# Designing a minibinder for toxin ParE1/3/4

The target is toxin ParE1/3/4 from Alphaproteobacteria. Its site spans a helical surface, where nonpolar side chains lie among acidic ones, and a positively charged strand.

Target sequence: MKIRRLPQAIRDVDDIWLYIARHDPDAATRLVERLVSSVARLADYSESGPARPEIGAGARSVTVGNYLVLYRVERDSVDIVRVVHGAQDSLGLLP

Starting binder, 92 residues: RSVLEMSIYELAEEILEEALDELEGVDDPDEIREILKDVFAEVGEEAAEEVEDPERRRLVRAKFRFAETYLASFPADSDSFEELLERVRAAR

Computed backbone of the complex, before any changes:
Amino acid sequence: MKIRRLPQAIRDVDDIWLYIARHDPDAATRLVERLVSSVARLADYSESGPARPEIGAGARSVTVGNYLVLYRVERDSVDIVRVVHGAQDSLGLLP
Amino acid sequence: RSVLEMSIYELAEEILEEALDELEGVDDPDEIREILKDVFAEVGEEAAEEVEDPERRRLVRAKFRFAETYLASFPADSDSFEELLERVRAAR
């Protein structure tokens, strides 16, 4: 399956990187590398993340450190919808 | 505007614009990746050299590594990457 990153998910990662990088740029980049690796595995293991129906129909998530990668499995792609801090309220995050 | 304040989309557009001549007629995803990697390295070092403060210089280098790593995870034929490339080509 293809990985498709929606614009909001790309901006989420950019915001997270900058938030961490102001204090520790190397830690920020290491987190992004972990996010990229976890997302890449979803191409082959698209249903590995637990279902999250409270967030939206078809929503799933995987955890990377203190962050959740919110995604949906589509016909020909895994759509990465959001990347949020694990303590953040997830209601209304999916389109 | 400083590089640190640019979104990853804005940075990617700058890198793609810088690389457009080298990308002309290139369809092989591995060649595209190699060209973009080289352009990221060149622009990143030029941007870092303009920064006098060592901590800000380190952050600028980190920003370019972050942008390269994250954008390189987009397959060249993905809808997201193709949309970005087409926007940049259309702006010319």
């Amino acid at each position: 399956m293809k990985i498709r990153r929606l614009p909001q998910a790309i901006r989420d990662v950019d915001d997270i990187w900058l938030y961490i990088a102001r204090h520790d740029p190397d830690a920020a980049t290491r987190l992004v590398e972990r996010l990229v690796s976890s997302v890449a595995r979803l191409a082959d293991y698209s249903e590995s993340g637990p279902a999250r129906p409270e967030i939206g129909a078809g929503a799933r998530s995987v955890t990377v450190g203190n962050y959740l990668v919110l995604y949906r499995v589509e016909r020909d792609s895994v759509d990465i919808v959001r990347v949020v801090h694990g303590a953040q309220d997830s209601l209304g995050l999916l389109p | 505007r400083s590089v640190l304040e640019m979104s990853i989309y804005e940075l990617a557009e700058e890198i793609l614009e810088e690389a457009l001549d080298e990308l002309e007629g290139v369809d092989d995803p591995d060649e595209i990746r190699e060209i973009l990697k080289d352009v990221f390295a060149e622009v990143g070092e030029e941007a870092a050299e303009e920064v006098e403060d060592p901590e800000r210089r380190r952050l600028v280098r980190a920003k370019f590594r972050f942008a390269e790593t994250y954008l390189a995870s987009f397959p060249a034929d993905s809808d997201s990457f193709e949309e970005l490339l087409e926007r940049v080509r259309a702006a010319r």

All structures and binding outcomes here are computed, not measured. Each candidate makes substitutions in the parent, the best binder so far.

## 1. K63T

Binder K63, in helix 3, forms a salt bridge with target D14 and touches W17. What does threonine do here?

Prediction: The candidate scores below the parent, with no reliable pose. Threonine may be too short to reach target W17.

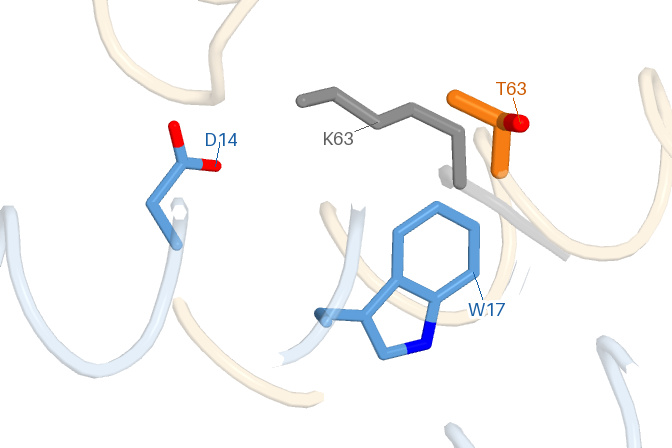
K63T near target D14 and W17, with the old side chain gray, the new orange and target residues blue. Dashes in these pictures mark polar contacts in a single prediction; some don't hold up in repeat predictions, and the text doesn't count them.

## 2. F66K, S80F

Binder F66, in helix 3, lies against target V13, D14, W17 and V32; S80, in helix 4, hydrogen-bonds to target R5's backbone. How do lysine and phenylalanine fare?

Prediction: The effect is strongly negative, and the binder's placement is uncertain. Burying lysine's charge is a plausible cause, though S80F may contribute.

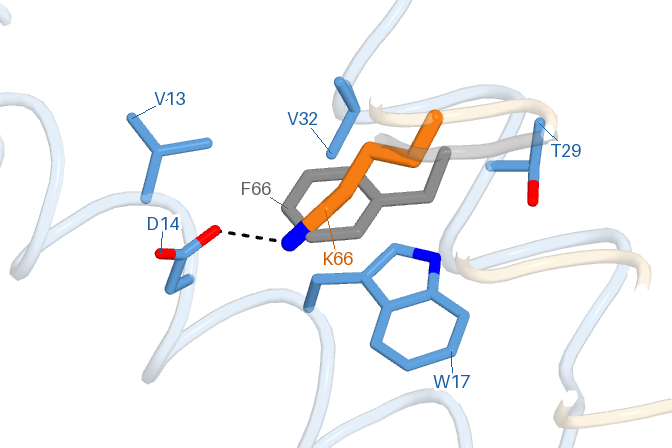
F66K near target V13, D14, W17 and V32.

## 3. Y9E, F66H, S80D

Binder Y9, in helix 1, touches target P7 and I10. What if it changes along with the packed F66 and hydrogen-bonded S80?

Prediction: The candidate scores about level with the parent. In a shifted pose, E9 touches target I10, H66 retains target W17 and V32, and D80 pairs with target K2. That pairing may offset losses, including binder K63's salt bridge.

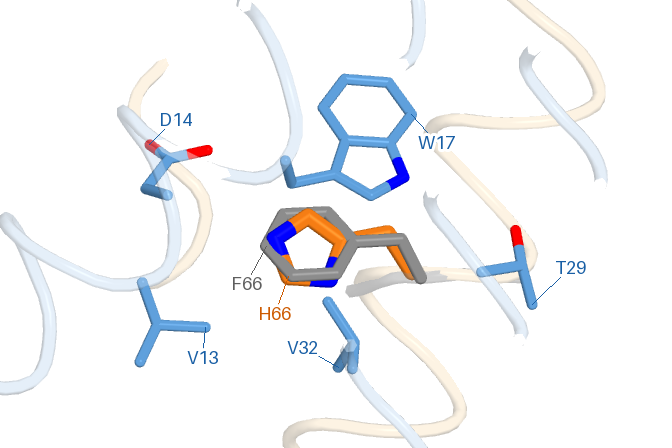
F66H near target W17 and V32.

## 4. S80D

What happens when only binder S80, bonded to target R5's backbone, becomes aspartate?

Prediction: The effect is roughly neutral. D80 grazes target I3, R4 and R5, and binder T69 gains contact with target E33. Binder K63 again loses its salt bridge, suggesting that the bridge is dispensable.

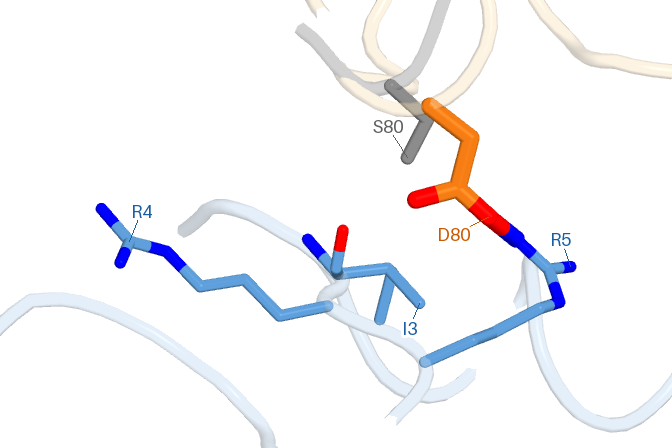
S80D near target I3, R4 and R5, with the old binder overlaid on the new pose.

## 5. A62V, K63W

Binder A62 and K63 both touch target W17, and K63 pairs with target D14. How does extra bulk suit this part of helix 3?

Prediction: This is a much poorer predicted binder, without a dependable pose. The larger side chains may crowd target W17.

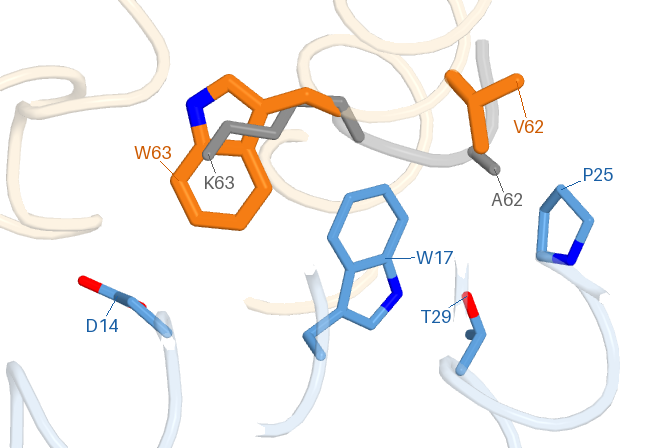
A62V and K63W near target D14, W17 and P25.

## 6. I8V, T69I, S80D

Binder I8, in helix 1, touches target D14 and bonds to it through its backbone. T69, in helix 3, grazes target E33, and S80 bonds to target R5. What does replacing all three do?

Prediction: The candidate scores above the parent, and all three substitutions carry forward. V8 keeps the old contacts, I69 meets target V32, E33 and V36, and D80 pairs with target K2. The pose shifts, and binder R65 pairs with target E33. Isoleucine's nonpolar packing may help, but its contribution is not isolated.

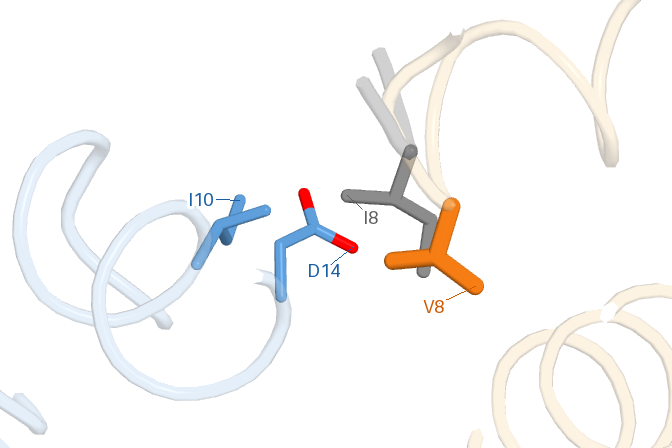
I8V near target I10 and D14.

## 7. K63M, I69W

Binder K63 contacts target D14 and W17, while I69 rests on target V32, E33 and V36. How do methionine and tryptophan compare?

Prediction: The pair is computed to be highly unfavorable, leaving no trustworthy pose. Tryptophan may overfill isoleucine's space, and losing lysine could also matter.

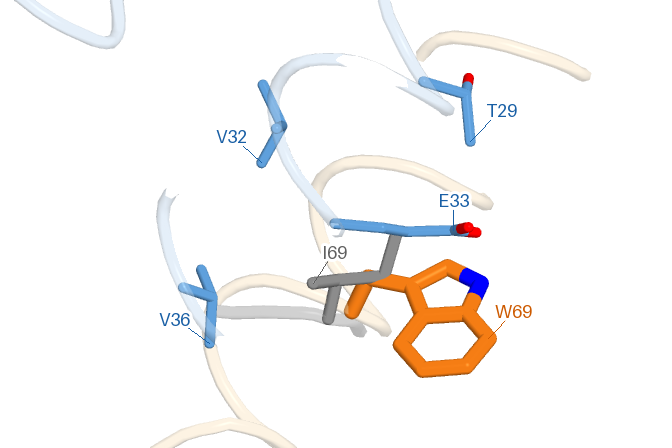
I69W near target V32, E33 and V36.

## 8. F74E

Binder F74, in a loop, now only brushes target R5. What does a negative charge do here?

Prediction: The candidate scores below the parent. Yet E74 forms a salt bridge with target R5, binder D79 pairs with target K2, and binder Y70 gains packing. These contacts do not explain the decline.

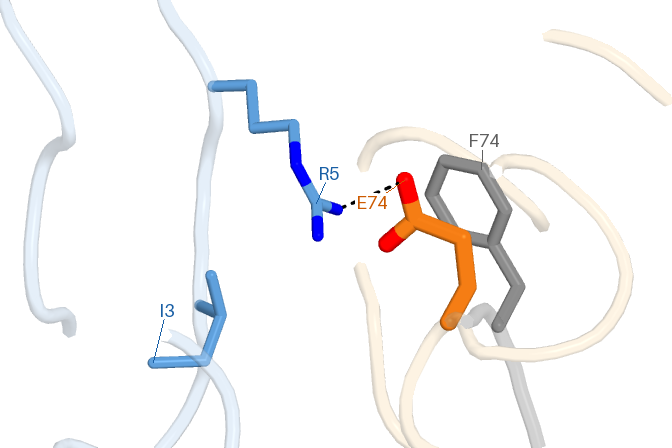
F74E near target I3 and R5.

## 9. A62K, F74Q

Binder A62 now sits against target P25, while F74 skims target R5. What follows from making both polar?

Prediction: The effect is strongly negative. K62 keeps target P25 and pairs with D26, while Q74 remains peripheral. Binder R65 loses target E33, and binder I69 loses target V32 and V36, which may outweigh the gains.

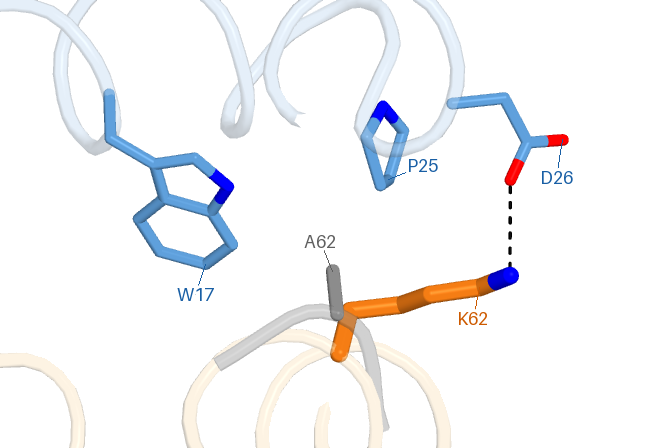
A62K near target W17, P25 and D26.

## 10. A62E, R65F

Binder A62 touches target P25, and R65, also in helix 3, pairs with target E33. How do glutamate and phenylalanine fare?

Prediction: The candidate scores far below the parent and cannot be placed reliably. Adding an acid while removing a base probably suits the target's acidic D26 and E33 poorly.

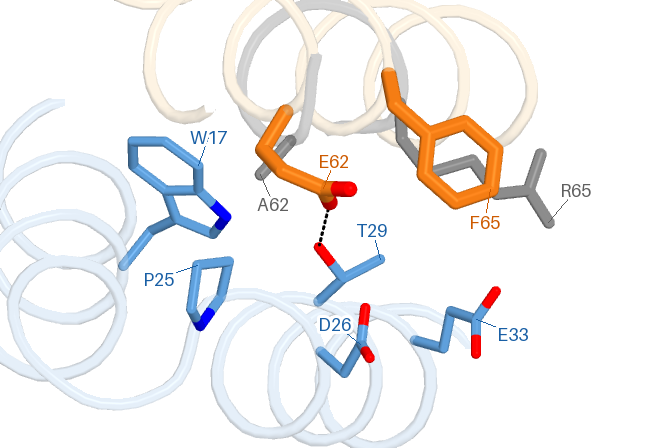
A62E and R65F near target P25, D26 and E33.

## 11. F66Y

Binder F66 nestles among target V13, D14, W17 and V32. What does adding a hydroxyl do?

Prediction: The substitution is computed to be favorable and joins the parent. Y66 keeps the ring's contacts and hydrogen-bonds to both the side chain and backbone of target D14. The gain likely comes from adding these bonds without sacrificing packing.

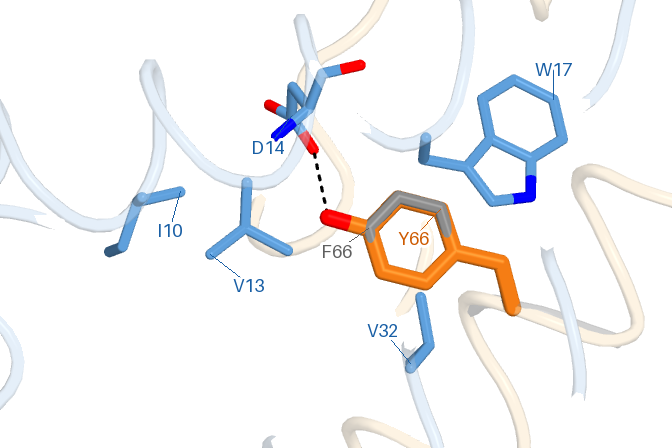
F66Y near target V13, D14, W17 and V32.

## 12. K63T, Y66R

Binder K63 and Y66 both lean on target W17, and Y66 bonds to target D14. What if they become threonine and arginine?

Prediction: This is a far poorer predicted binder, with an uncertain pose. Arginine probably cannot reproduce the ring's fit, and K63T was already unfavorable alone in an earlier parent.

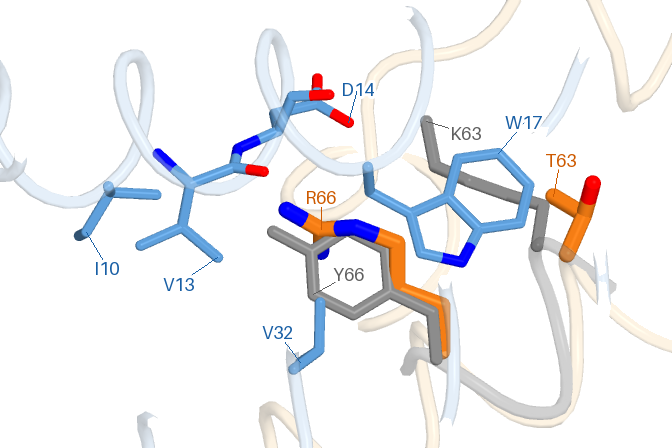
K63T and Y66R near target D14 and W17.

## 13. V8R, D80G

Binder V8 contacts target D14, and D80 touches target K2. How do arginine and glycine compare?

Prediction: The effect is sharply negative, and no convincing pose emerges. Arginine may crowd the backbone's approach to target D14, while glycine may loosen binder helix 4.

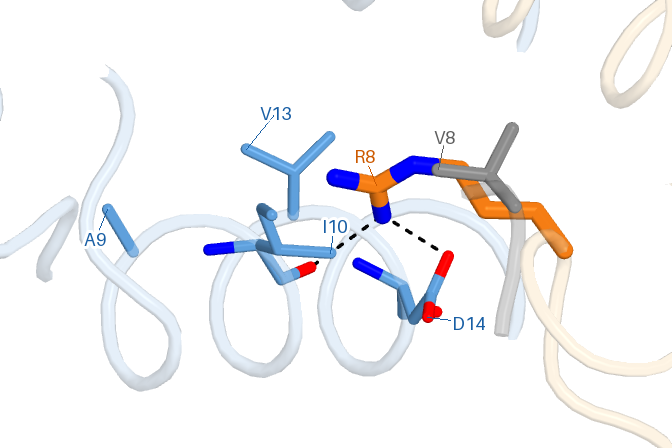
V8R near target I10, V13 and D14.

## 14. Y70L, S73Q

In helix 3, binder Y70 touches target R5, while S73 hydrogen-bonds to that arginine and touches target V36. What do leucine and glutamine do?

Prediction: The candidate scores far below the parent. The pose shifts, L70 merely grazes target V32 and V36, and Q73 keeps only V36. Losing both contacts with target R5 may be responsible.

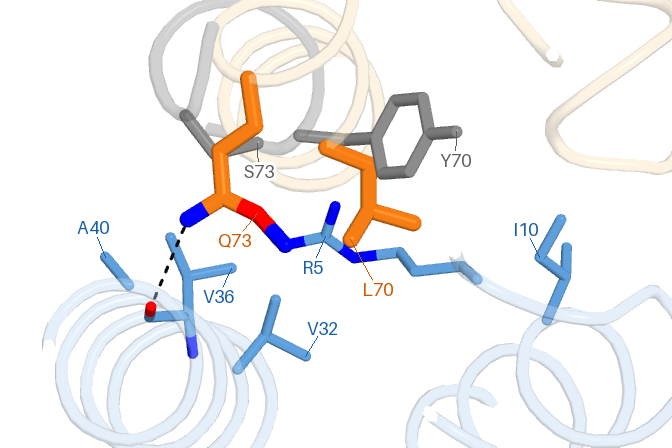
Y70L and S73Q near target R5, V32 and V36.

## 15. E14L, F74L

Binder E14, in helix 1, has no steady target partner, and F74 scarcely reaches target R5. What happens with leucine at both?

Prediction: This is a better predicted binder, and both substitutions are kept. Neither leucine gains a contact. Binder D79 replaces E83 in pairing with target K2, and binder Y70 leaves target R5. The contacts offer no clear explanation.

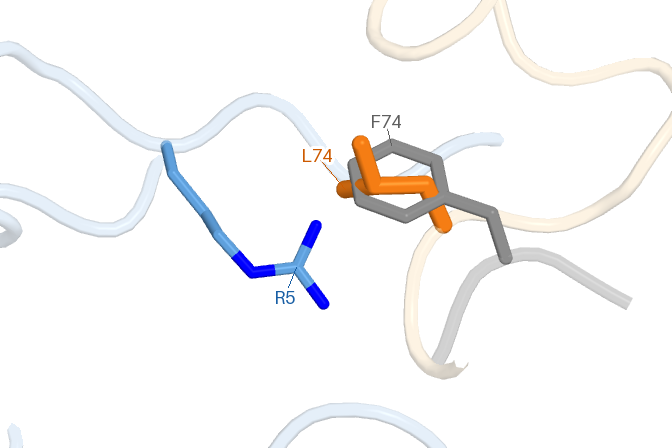
F74L near target R5.

## 16. Y66K

Binder Y66 lies among target V13, W17 and V32 and bonds to D14. How does lysine fare beside that acid?

Prediction: The substitution is computed to be highly unfavorable, with no reliable pose. A complementary charge apparently cannot replace the ring's packing and the hydroxyl's bonds.

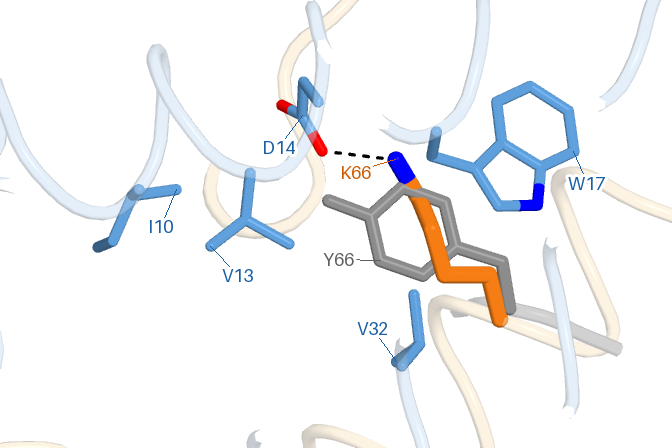
Y66K near target V13, D14, W17 and V32.

## 17. S7N, S73E

Binder S7, in a loop, brushes target D14, while S73 bonds to target R5 and touches V36. What do asparagine and glutamate do?

Prediction: The candidate scores far below the parent. N7 stays peripheral, E73 keeps only target V36, and binder Y66 loses its bond to target D14's backbone. As with glutamine, the side chain at 73 may be too long to bond with target R5.

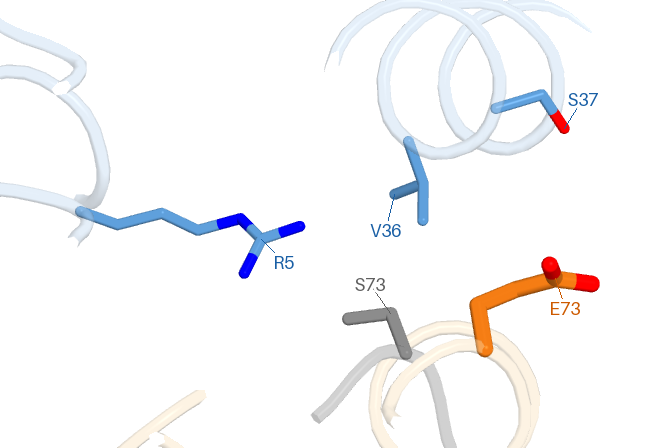
S73E near target R5, V36 and S37.

## What the predictions favor

The best design is candidate 15, carrying I8V, E14L, F66Y, T69I, F74L and S80D. It scores far above the start, with a confidently modelled interface.

Final sequence: RSVLEMSVYELAELILEEALDELEGVDDPDEIREILKDVFAEVGEEAAEEVEDPERRRLVRAKFRYAEIYLASLPADSDDFEELLERVRAAR

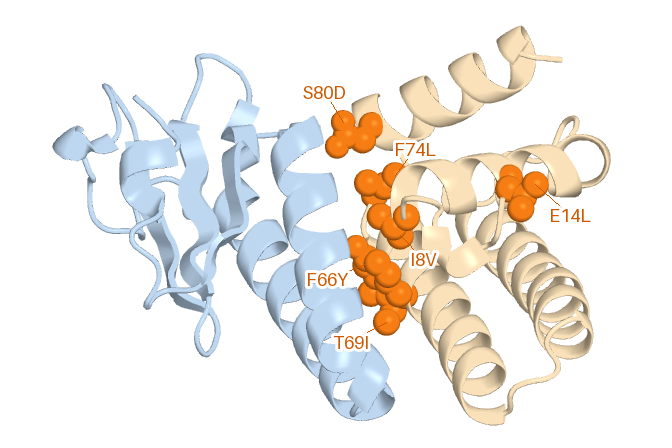
The final complex, with the target pale blue, the binder pale orange and side chains that differ from the start as orange spheres.

The predictions favor an interface built on binder helix 3. The clearest preference is tyrosine at 66, packing among target V13, W17 and V32 while bonding to D14. Lysine at 63, against target W17, is favored over threonine.

Combined substitutions suggest, less firmly, isoleucine at binder position 69 against target V32, a small hydrogen-bonding serine at 73 for target R5, and a compact nonpolar residue at 8 beside target D14. In the final model, the binder's acidic D79 and D80 pair with target K2 and R5.

The predictions disfavor lysine at binder position 66 and glutamate at 74, despite the latter's salt bridge. They also disfavor the combinations that enlarge 62 or 73, or place arginine at 8 or tryptophan at 69.